User: How does a nanobody grip a helical surface where greasy side chains lie right beside acidic and basic ones? The target is a nucleotidyltransferase domain-containing protein from Chitiniphilus.

Target: MSMEISNTWRRNELKVKLESLSDRGYQERVWVEGIMPHGVVHDDFDLAVHFIFDDTDLADDIQSCIGEFLFNQYEVDCVALVVKSIDVVFDRYGINRSDGFYIKTPEWDDVVFYAGKALSKLNELDEK

Starting nanobody: EVQLVESGGGLVQAGGSLRLSCVASGIQFERHYFAWYRQPPGNERDWVATILGGSIFYADSVKGRFTVSRDNAKNTLYLQMNSLEPEDTATYYCWDIRSDIWGQGTLVTVSS

Modelled complex:
């Protein structure tokens, strides 16, 4: 079945967040050291958190995102692990730490890994 | 290396029950997350259920009839299938989402 979605701008925003979550060098340079990419006013971990937990249904009802900005259940399963991995970090350390604190925790390895895996899956399905 | 082996498939009458197992090796099982998918004859793989730690999600077509569980001590994922229907006929696969490894599948045939 050809995959169709109704909200390509949300899908693109998700890919941007997954890219930043999967890139330790970007996190250190941008989130911790404050060296923003050209044309970017501000970026940090909190923007990814708001996108996932507040702005979309990714944390509350990820199944409802199929047809909106996710193609199928394979993407849901991959993105759900990103959300779960962030939940694990917050459950262990609380929600009031600096970005530099979070990215140095052992549990952050899973955030980086699953974000990369999810981004790869979205890119794979976009290319067909 | 990572291996997943499904078992427990077979022929069963409509209304019957089966329990599938997926035994994993080569991983720290408790740190991995799994899903069950099925492929009906001549069709694409369909999602059945996903288990993320304490959260379990089911496709609408199996809710109330299928139950996923895991036993970390035995490195085993289970799918209990009750009230089976002919439409449940498929090869059932387990998927380790972290490693992106699939099992070989186990065939379930539900006769009317």
């Amino acid at each position: 079945m050809s995959m169709e979605i109704s909200n390509t701008w949300r899908r693109n925003e998700l890919k941007v967040k997954l890219e930043s979550l999967s890139d330790r060098g970007y996190q250190e340079r941008v989130w911790v050291e404050g060296i923003m990419p050209h044309g970017v006013v501000h970026d940090d971990f909190d923007l990814a958190v708001h996108f996932i937990f507040d702005d979309t249904d990714l944390a509350d009802d990820i199944q409802s995102c199929i047809g909106e900005f996710l193609f199928n259940q394979y993407e849901v399963d991959c993105v759900a692990l990103v959300v779960k991995s962030i939940d694990v970090v917050f459950d262990r350390y609380g929600i009031n730490r600096s970005d530099g604190f979070y990215i140095k925790t052992p549990e952050w390895d899973d955030v980086v890994f699953y974000a990369g895996k999810a981004l790869s899956k979205l890119n794979e399905l976009d290319e067909k | 290396e990572v291996q997943l082996v499904e078992s427990g498939g077979g022929l069963v009458q409509a209304g019957g029950s089966l329990r599938l197992s997926c035994v994993a090796s080569g991983i720290q099982f408790e740190r991995h997350y799994f899903a069950w998918y099925r492929q009906p004859p001549g069709n694409e793989r369909d999602w059945v259920a996903t288990i993320l730690g304490g959260s379990i999600f089911y496709a609408d077509s199996v809710k109330g009839r299928f139950t996923v569980s895991r036993d970390n001590a035995k490195n085993t994922l289970y799918l209990q299938m009750n009230s089976l229907e002919p439409e449940d006929t498929a090869t059932y696969y387990c998927w380790d989402i972290r490693s992106d490894i699939w099992g070989q599948g186990t065939l379930v045939t539900v006769s009317s």

Advisor: It must cover the nonpolar patches without stranding charges away from water. All structures and binding changes here come from computation, and none is checked by experiment. Numbering is sequential along each chain, not by an antibody scheme.

User: What does I97W do? The binder's CDR3 Ile97 rests against the target's Asp77 and Leu81.

Advisor: The mutant ranks far lower than the start, with no reliable pose. The indole is probably too bulky here.

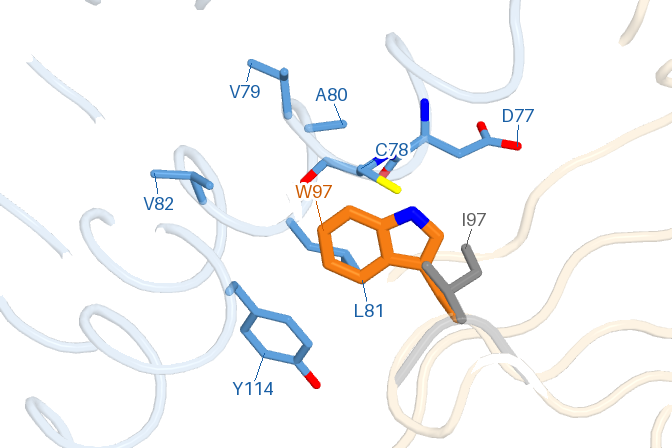
I97W overlaid on the earlier pose near Asp77 and Leu81, with the old side chain gray, the new one orange and target residues blue. The close-ups each come from a single predicted structure, whose polar contacts are dashed; the description keeps to bonds found in a majority of the models.

User: And T50W/D100S? The binder's Thr50 hydrogen-bonds to target Asp77, and its Asp100 pairs with target Lys117.

Advisor: Predicted binding is much weaker, and the pose is uncertain. Losing either polar interaction, or crowding Asp77, could be responsible.

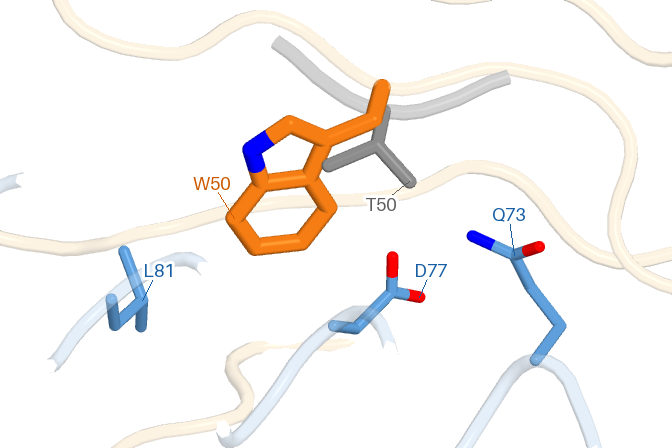
T50W overlaid on the earlier pose beside Gln73, Asp77 and Leu81.

User: R31G/R98M? Binder Arg31 grazes target Asp110 and Tyr114. Binder Arg98 salt-bridges Asp110, lies against Phe113 and Tyr114, and hydrogen-bonds to the latter.

Advisor: It ranks lower, without a dependable pose. Removing both positive charges near Asp110 may be the cost.

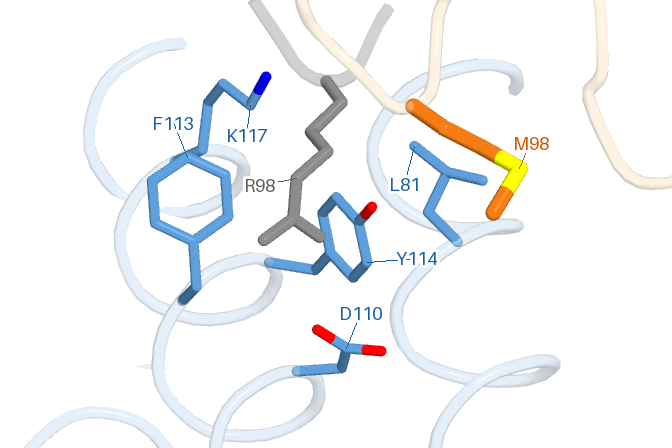
R98M near Asp110, Phe113 and Tyr114.

User: Y33I/R98V replaces that same Arg98, plus the binder's Tyr33, which lies against target Leu81, Lys84 and Tyr114.

Advisor: This is expected to reduce affinity sharply. No clear binding mode emerges, and either change could be at fault.

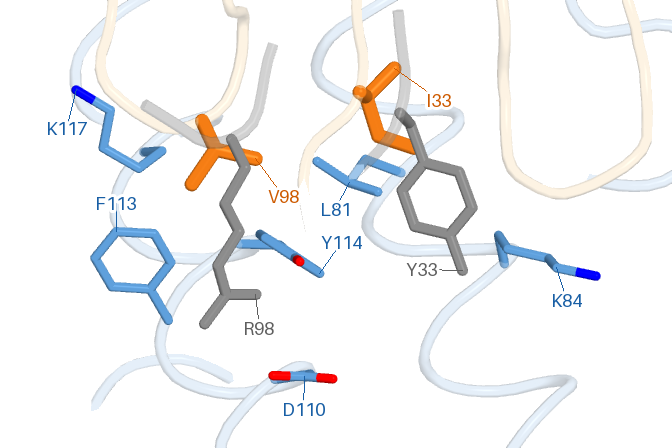
Y33I/R98V near Leu81, Lys84, Asp110 and Tyr114.

User: What about Y33M alone, at that same Leu81 patch?

Advisor: It ranks far lower and cannot be placed confidently. A flexible chain may be a poor substitute for a flat ring.

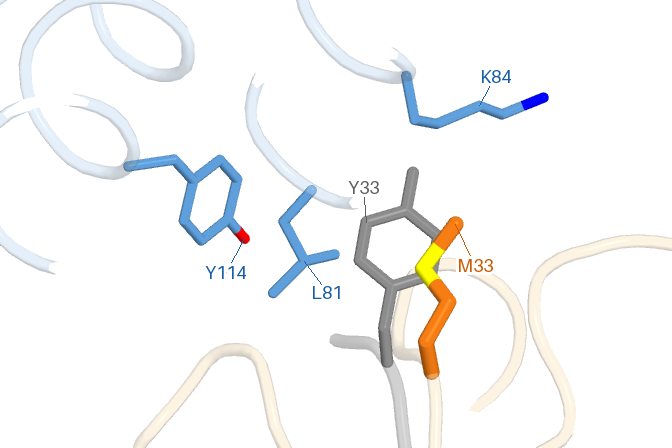
Y33M facing Leu81, Lys84 and Tyr114.

User: And Y33I by itself?

Advisor: Predicted binding is again much weaker, with the pose unresolved. This change suffices for a large loss, suggesting that position 33 needs more than hydrophobicity.

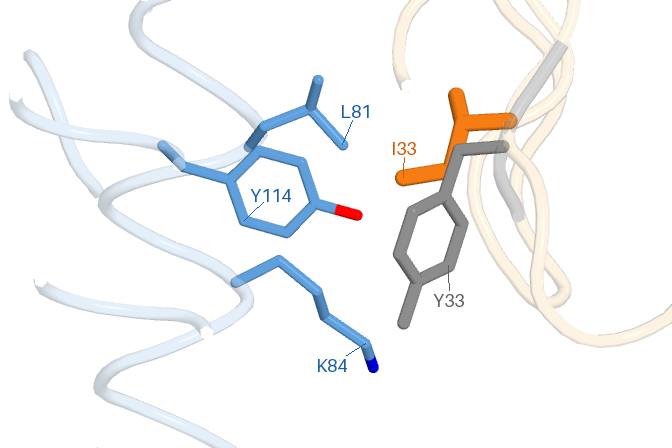
Y33I facing Leu81, Lys84 and Tyr114.

User: F57R? The binder's CDR2 Phe57 has no lasting contact with the target.

Advisor: This mutant ranks far higher and becomes the running best. Arg57 touches the target's Ile62, hydrogen-bonds to Gln63 and salt-bridges Asp77. Its long side chain and guanidinium apparently engage polar groups that phenylalanine cannot.

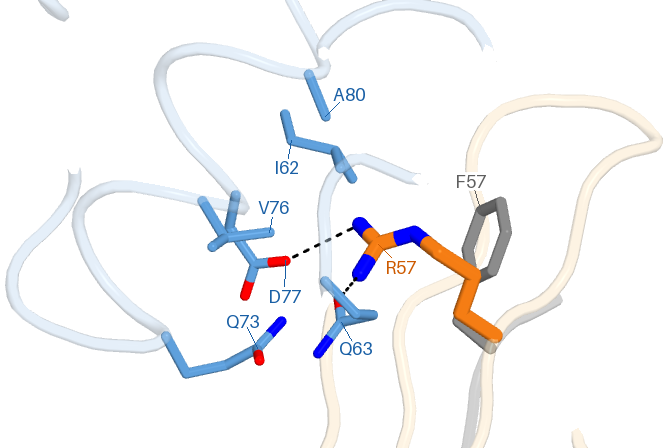
F57R near Ile62, Gln63 and Asp77.

User: On that background, Y33A/L52K? Besides Tyr33, it replaces binder Leu52, which covers target Ala80 and Leu81.

Advisor: Affinity is expected to fall steeply, and no trustworthy pose remains. Losing the ring or bringing a positive charge near target Lys84 could each hurt.

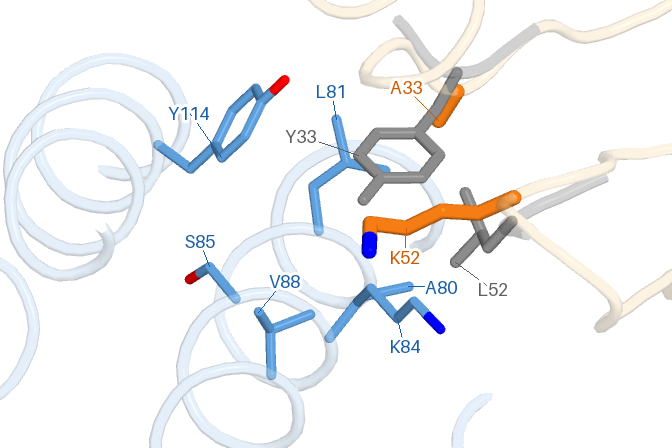
Y33A/L52K overlaid on the earlier pose near Ala80, Leu81 and Lys84.

User: R31Y/R57K? In the running best, binder Arg31 salt-bridges target Asp110, while Arg57 meets Ile62, Gln63 and Asp77.

Advisor: It ranks lower. Tyr31 only brushes target Tyr114, Lys57 finds no stable partner, and binder Leu52 leaves Ala80. Charge alone seems insufficient at 57, though the two changes share the blame.

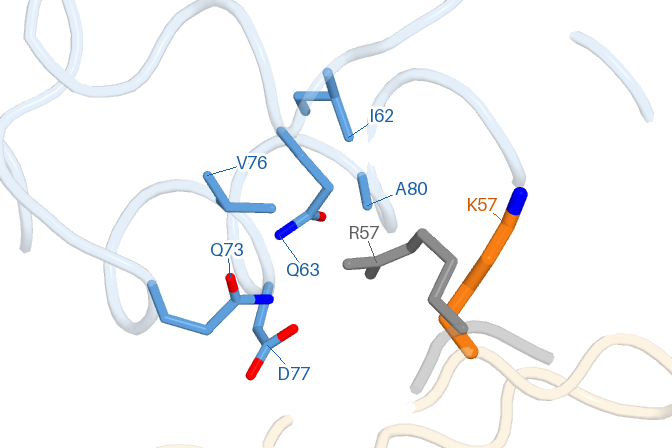
R57K near Ile62, Gln63 and Asp77.

User: Q28E/L52I? Binder Gln28 makes no steady contact, and Leu52 sits on target Ala80 and Leu81.

Advisor: Predicted binding is stronger, making this the running best. Ile52 keeps both contacts and adds target Lys84, while Glu28 stays unengaged. Isoleucine's branching may fit the helix better, but a longer-range charge effect from Glu28 remains possible.

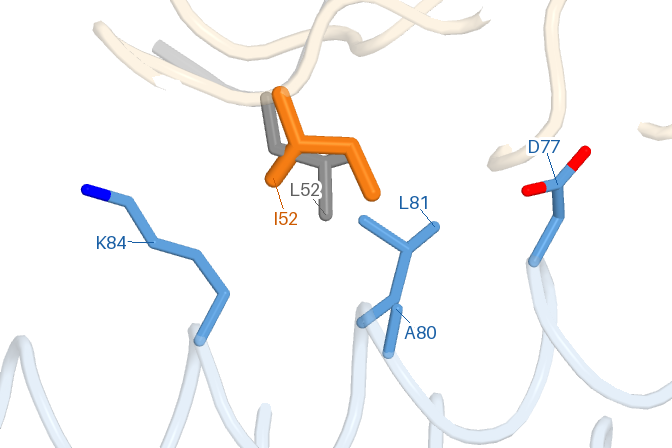
L52I against Ala80, Leu81 and Lys84.

User: Y33I/T50H? Binder Tyr33 now rests on target Leu81, and Thr50 still hydrogen-bonds to Asp77.

Advisor: The pair ranks far lower, with no convincing pose. Y33I is already damaging in the starting design, so this says little about His50.

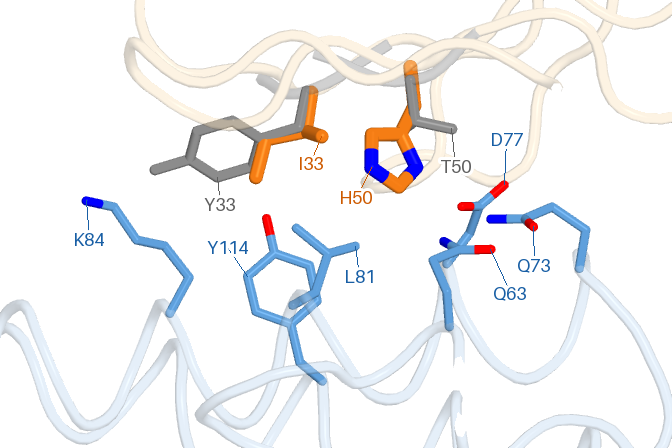
Y33I/T50H near Asp77, Leu81 and Lys84.

User: R98A removes the binder arginine that engages target Asp110, Phe113 and Tyr114. What happens?

Advisor: Predicted binding is essentially unchanged, and the running best stays. Ala98 still touches both aromatic rings, and binder Ile97 gains target Cys78. The lost salt bridge and hydrogen bond seem dispensable, perhaps because they barely repay the cost of shedding water.

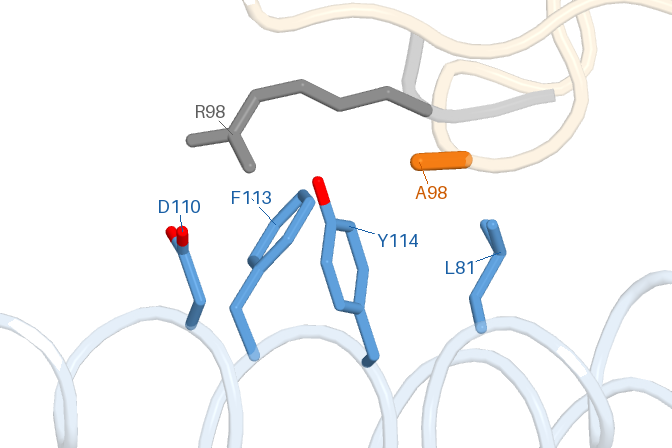
R98A near Asp110, Phe113 and Tyr114.

User: T50V/I97V? Binder Thr50 bonds to target Asp77. Ile97 contacts Asp77 and Leu81, and its backbone hydrogen-bonds to Lys117.

Advisor: The mutant ranks far lower and has no settled pose. Both changes are subtle: Val50 lacks the hydroxyl for Asp77, and Val97 offers one carbon less for packing. Either might matter.

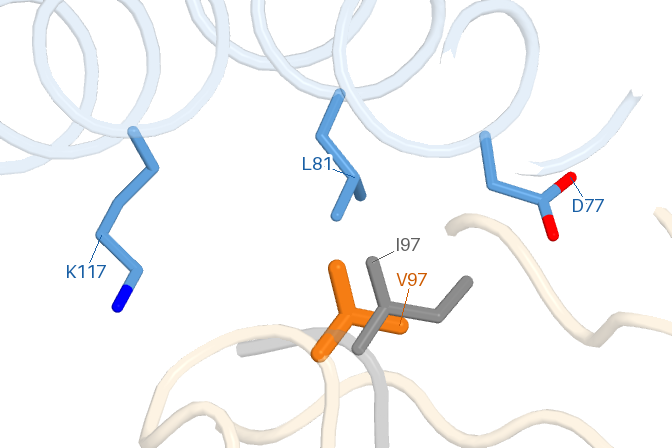
I97V near Asp77, Leu81 and Lys117.

User: Y33H/R98A? That replaces the binder's tyrosine on Leu81 and its arginine by Asp110, Phe113 and Tyr114.

Advisor: It is expected to enhance affinity, and both changes enter the running best. His33 keeps Leu81, and Ala98 touches Tyr114. Binder Ile97 gains Cys78 and Arg57 loses Ile62, while binder Asp100 pairs with target Lys121 but nears the like-charged Glu124. Since R98A alone is neutral, His33 probably supplies the gain, alone or together with Ala98. It preserves a flat ring in a smaller form.

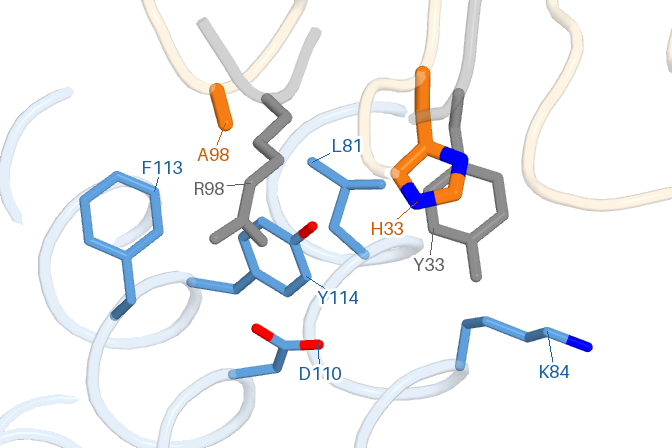
Y33H/R98A near Leu81, Asp110 and Tyr114.

User: R31M/I52Y? Binder Arg31 pairs with target Asp110, and Ile52 spans Ala80, Leu81 and Lys84.

Advisor: Predicted binding is much weaker. Met31 merely skims Tyr114, and Tyr52 keeps Leu81 and Lys84 but loses Ala80. A hydrogen bond gained between binder Tyr37 and Asp77 does not compensate. The ring may fit poorly, and the missing salt bridge may add to that.

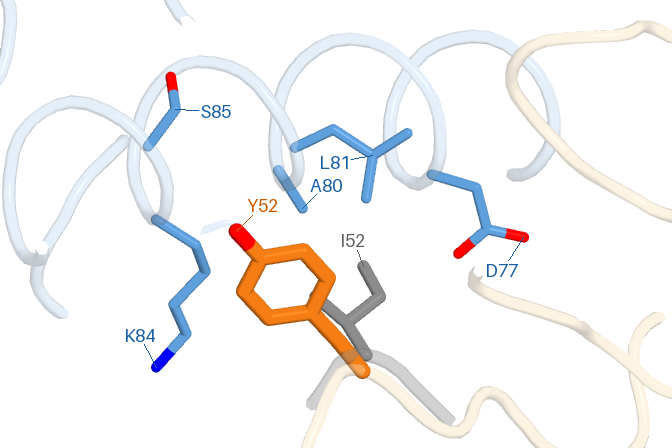
I52Y near Ala80, Leu81 and Lys84.

User: I52L/A98P? It replaces that same Ile52, along with binder Ala98 on target Tyr114.

Advisor: This ranks far lower. Leu52 holds only Ala80, while Pro98 touches Leu81 and Tyr114. Binder Tyr37 bonds to Asp77, but Ile97 loses Cys78, and Asp100 leaves Lys121 and Glu124. Proline may distort CDR3, compounding leucine's reduced coverage.

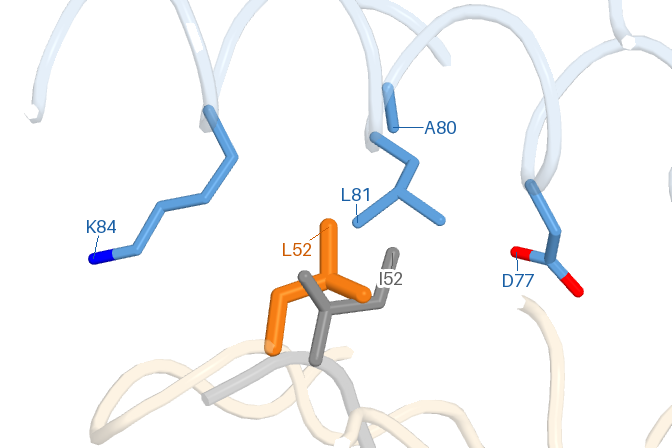
I52L near Ala80, Leu81 and Lys84.

User: R31K, at the binder's salt bridge to target Asp110?

Advisor: It ranks about level, so Arg31 stays. Lys31 loses the bridge and hardly reaches Tyr114. That pairing evidently adds little, at least while a positive charge remains nearby.

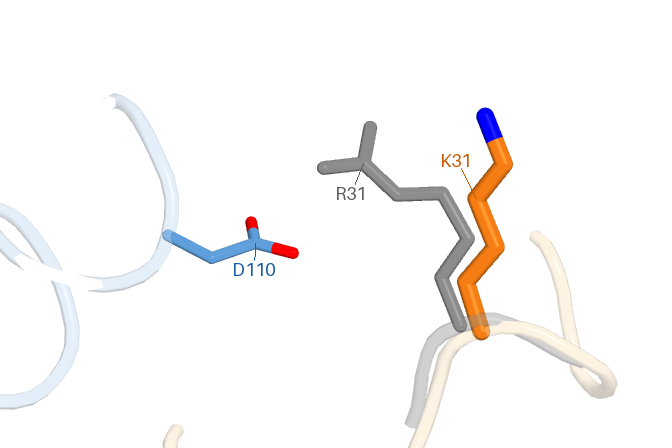
R31K near Asp110.

User: I97H? Binder Ile97 now nestles against target Asp77, Cys78 and Leu81.

Advisor: A large reduction in affinity is expected. His97 keeps Asp77 and Leu81 but loses Cys78. Binder Trp95 also slips off Asp77, and Asp100 moves away from Lys121 and Glu124. As with tryptophan, a ring seems to be the wrong shape here.

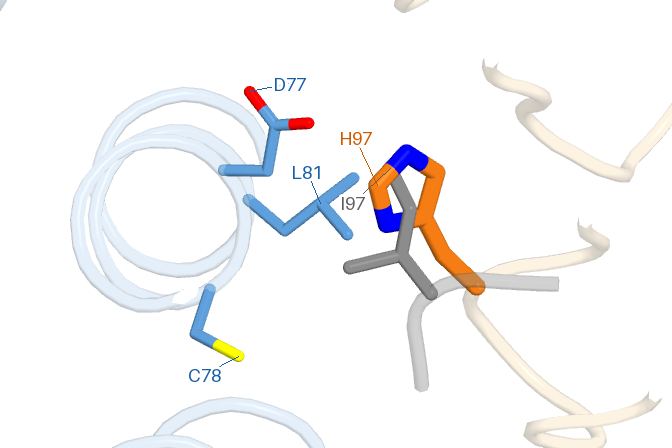
I97H against Asp77, Cys78 and Leu81.

User: R57T/A98V? Binder Arg57 bonds to target Gln63 and Asp77, and Ala98 touches Tyr114.

Advisor: The mutant ranks far lower. Thr57 makes no persistent contact, while Val98 retains Tyr114. Losing arginine's reach is the likelier cause, although valine may contribute.

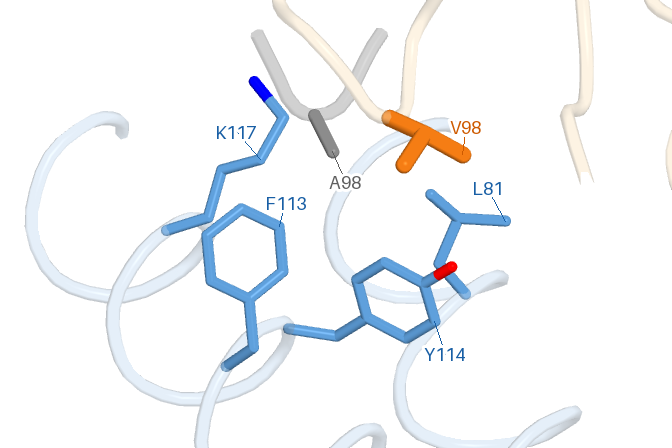
A98V near Leu81, Phe113 and Tyr114.

User: Which design is best overall?

Advisor: Q28E/Y33H/L52I/F57R/R98A, which ranks far higher than the start and has a confidently modelled interface.

Its sequence: EVQLVESGGGLVQAGGSLRLSCVASGIEFERHHFAWYRQPPGNERDWVATIIGGSIRYADSVKGRFTVSRDNAKNTLYLQMNSLEPEDTATYYCWDIASDIWGQGTLVTVSS

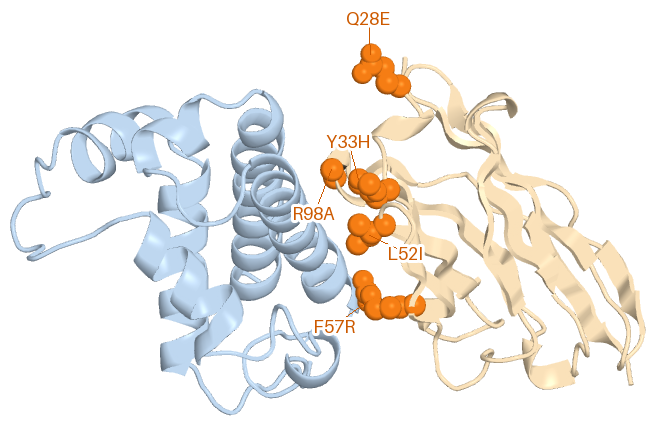
The final complex, with the target pale blue, the binder pale orange and side chains that differ from the start as orange spheres.

User: What does this target want from a binder?

Advisor: The predictions favor polar partners for the target's Asp77 and closely fitted packing around its Leu81. On the binder, that means arginine at 57, reaching Asp77 and Gln63, and probably a small hydroxyl at 50. Around Leu81 they favor isoleucine at 97, a flat ring at 33, especially histidine, and, less certainly, isoleucine at 52. Binder Tyr37, Trp95 and Trp102 cover target Tyr74, and Trp47 meets Gln63 and Gln73, though none of these is varied.

The salt bridges to target Asp110 look individually optional, and alanine suffices at 98. The predictions argue against aliphatic residues at 33 and rings at 97. On weaker evidence from paired changes, they also disfavor replacing Thr50 or Arg57, tyrosine or lysine at 52, and proline at 98.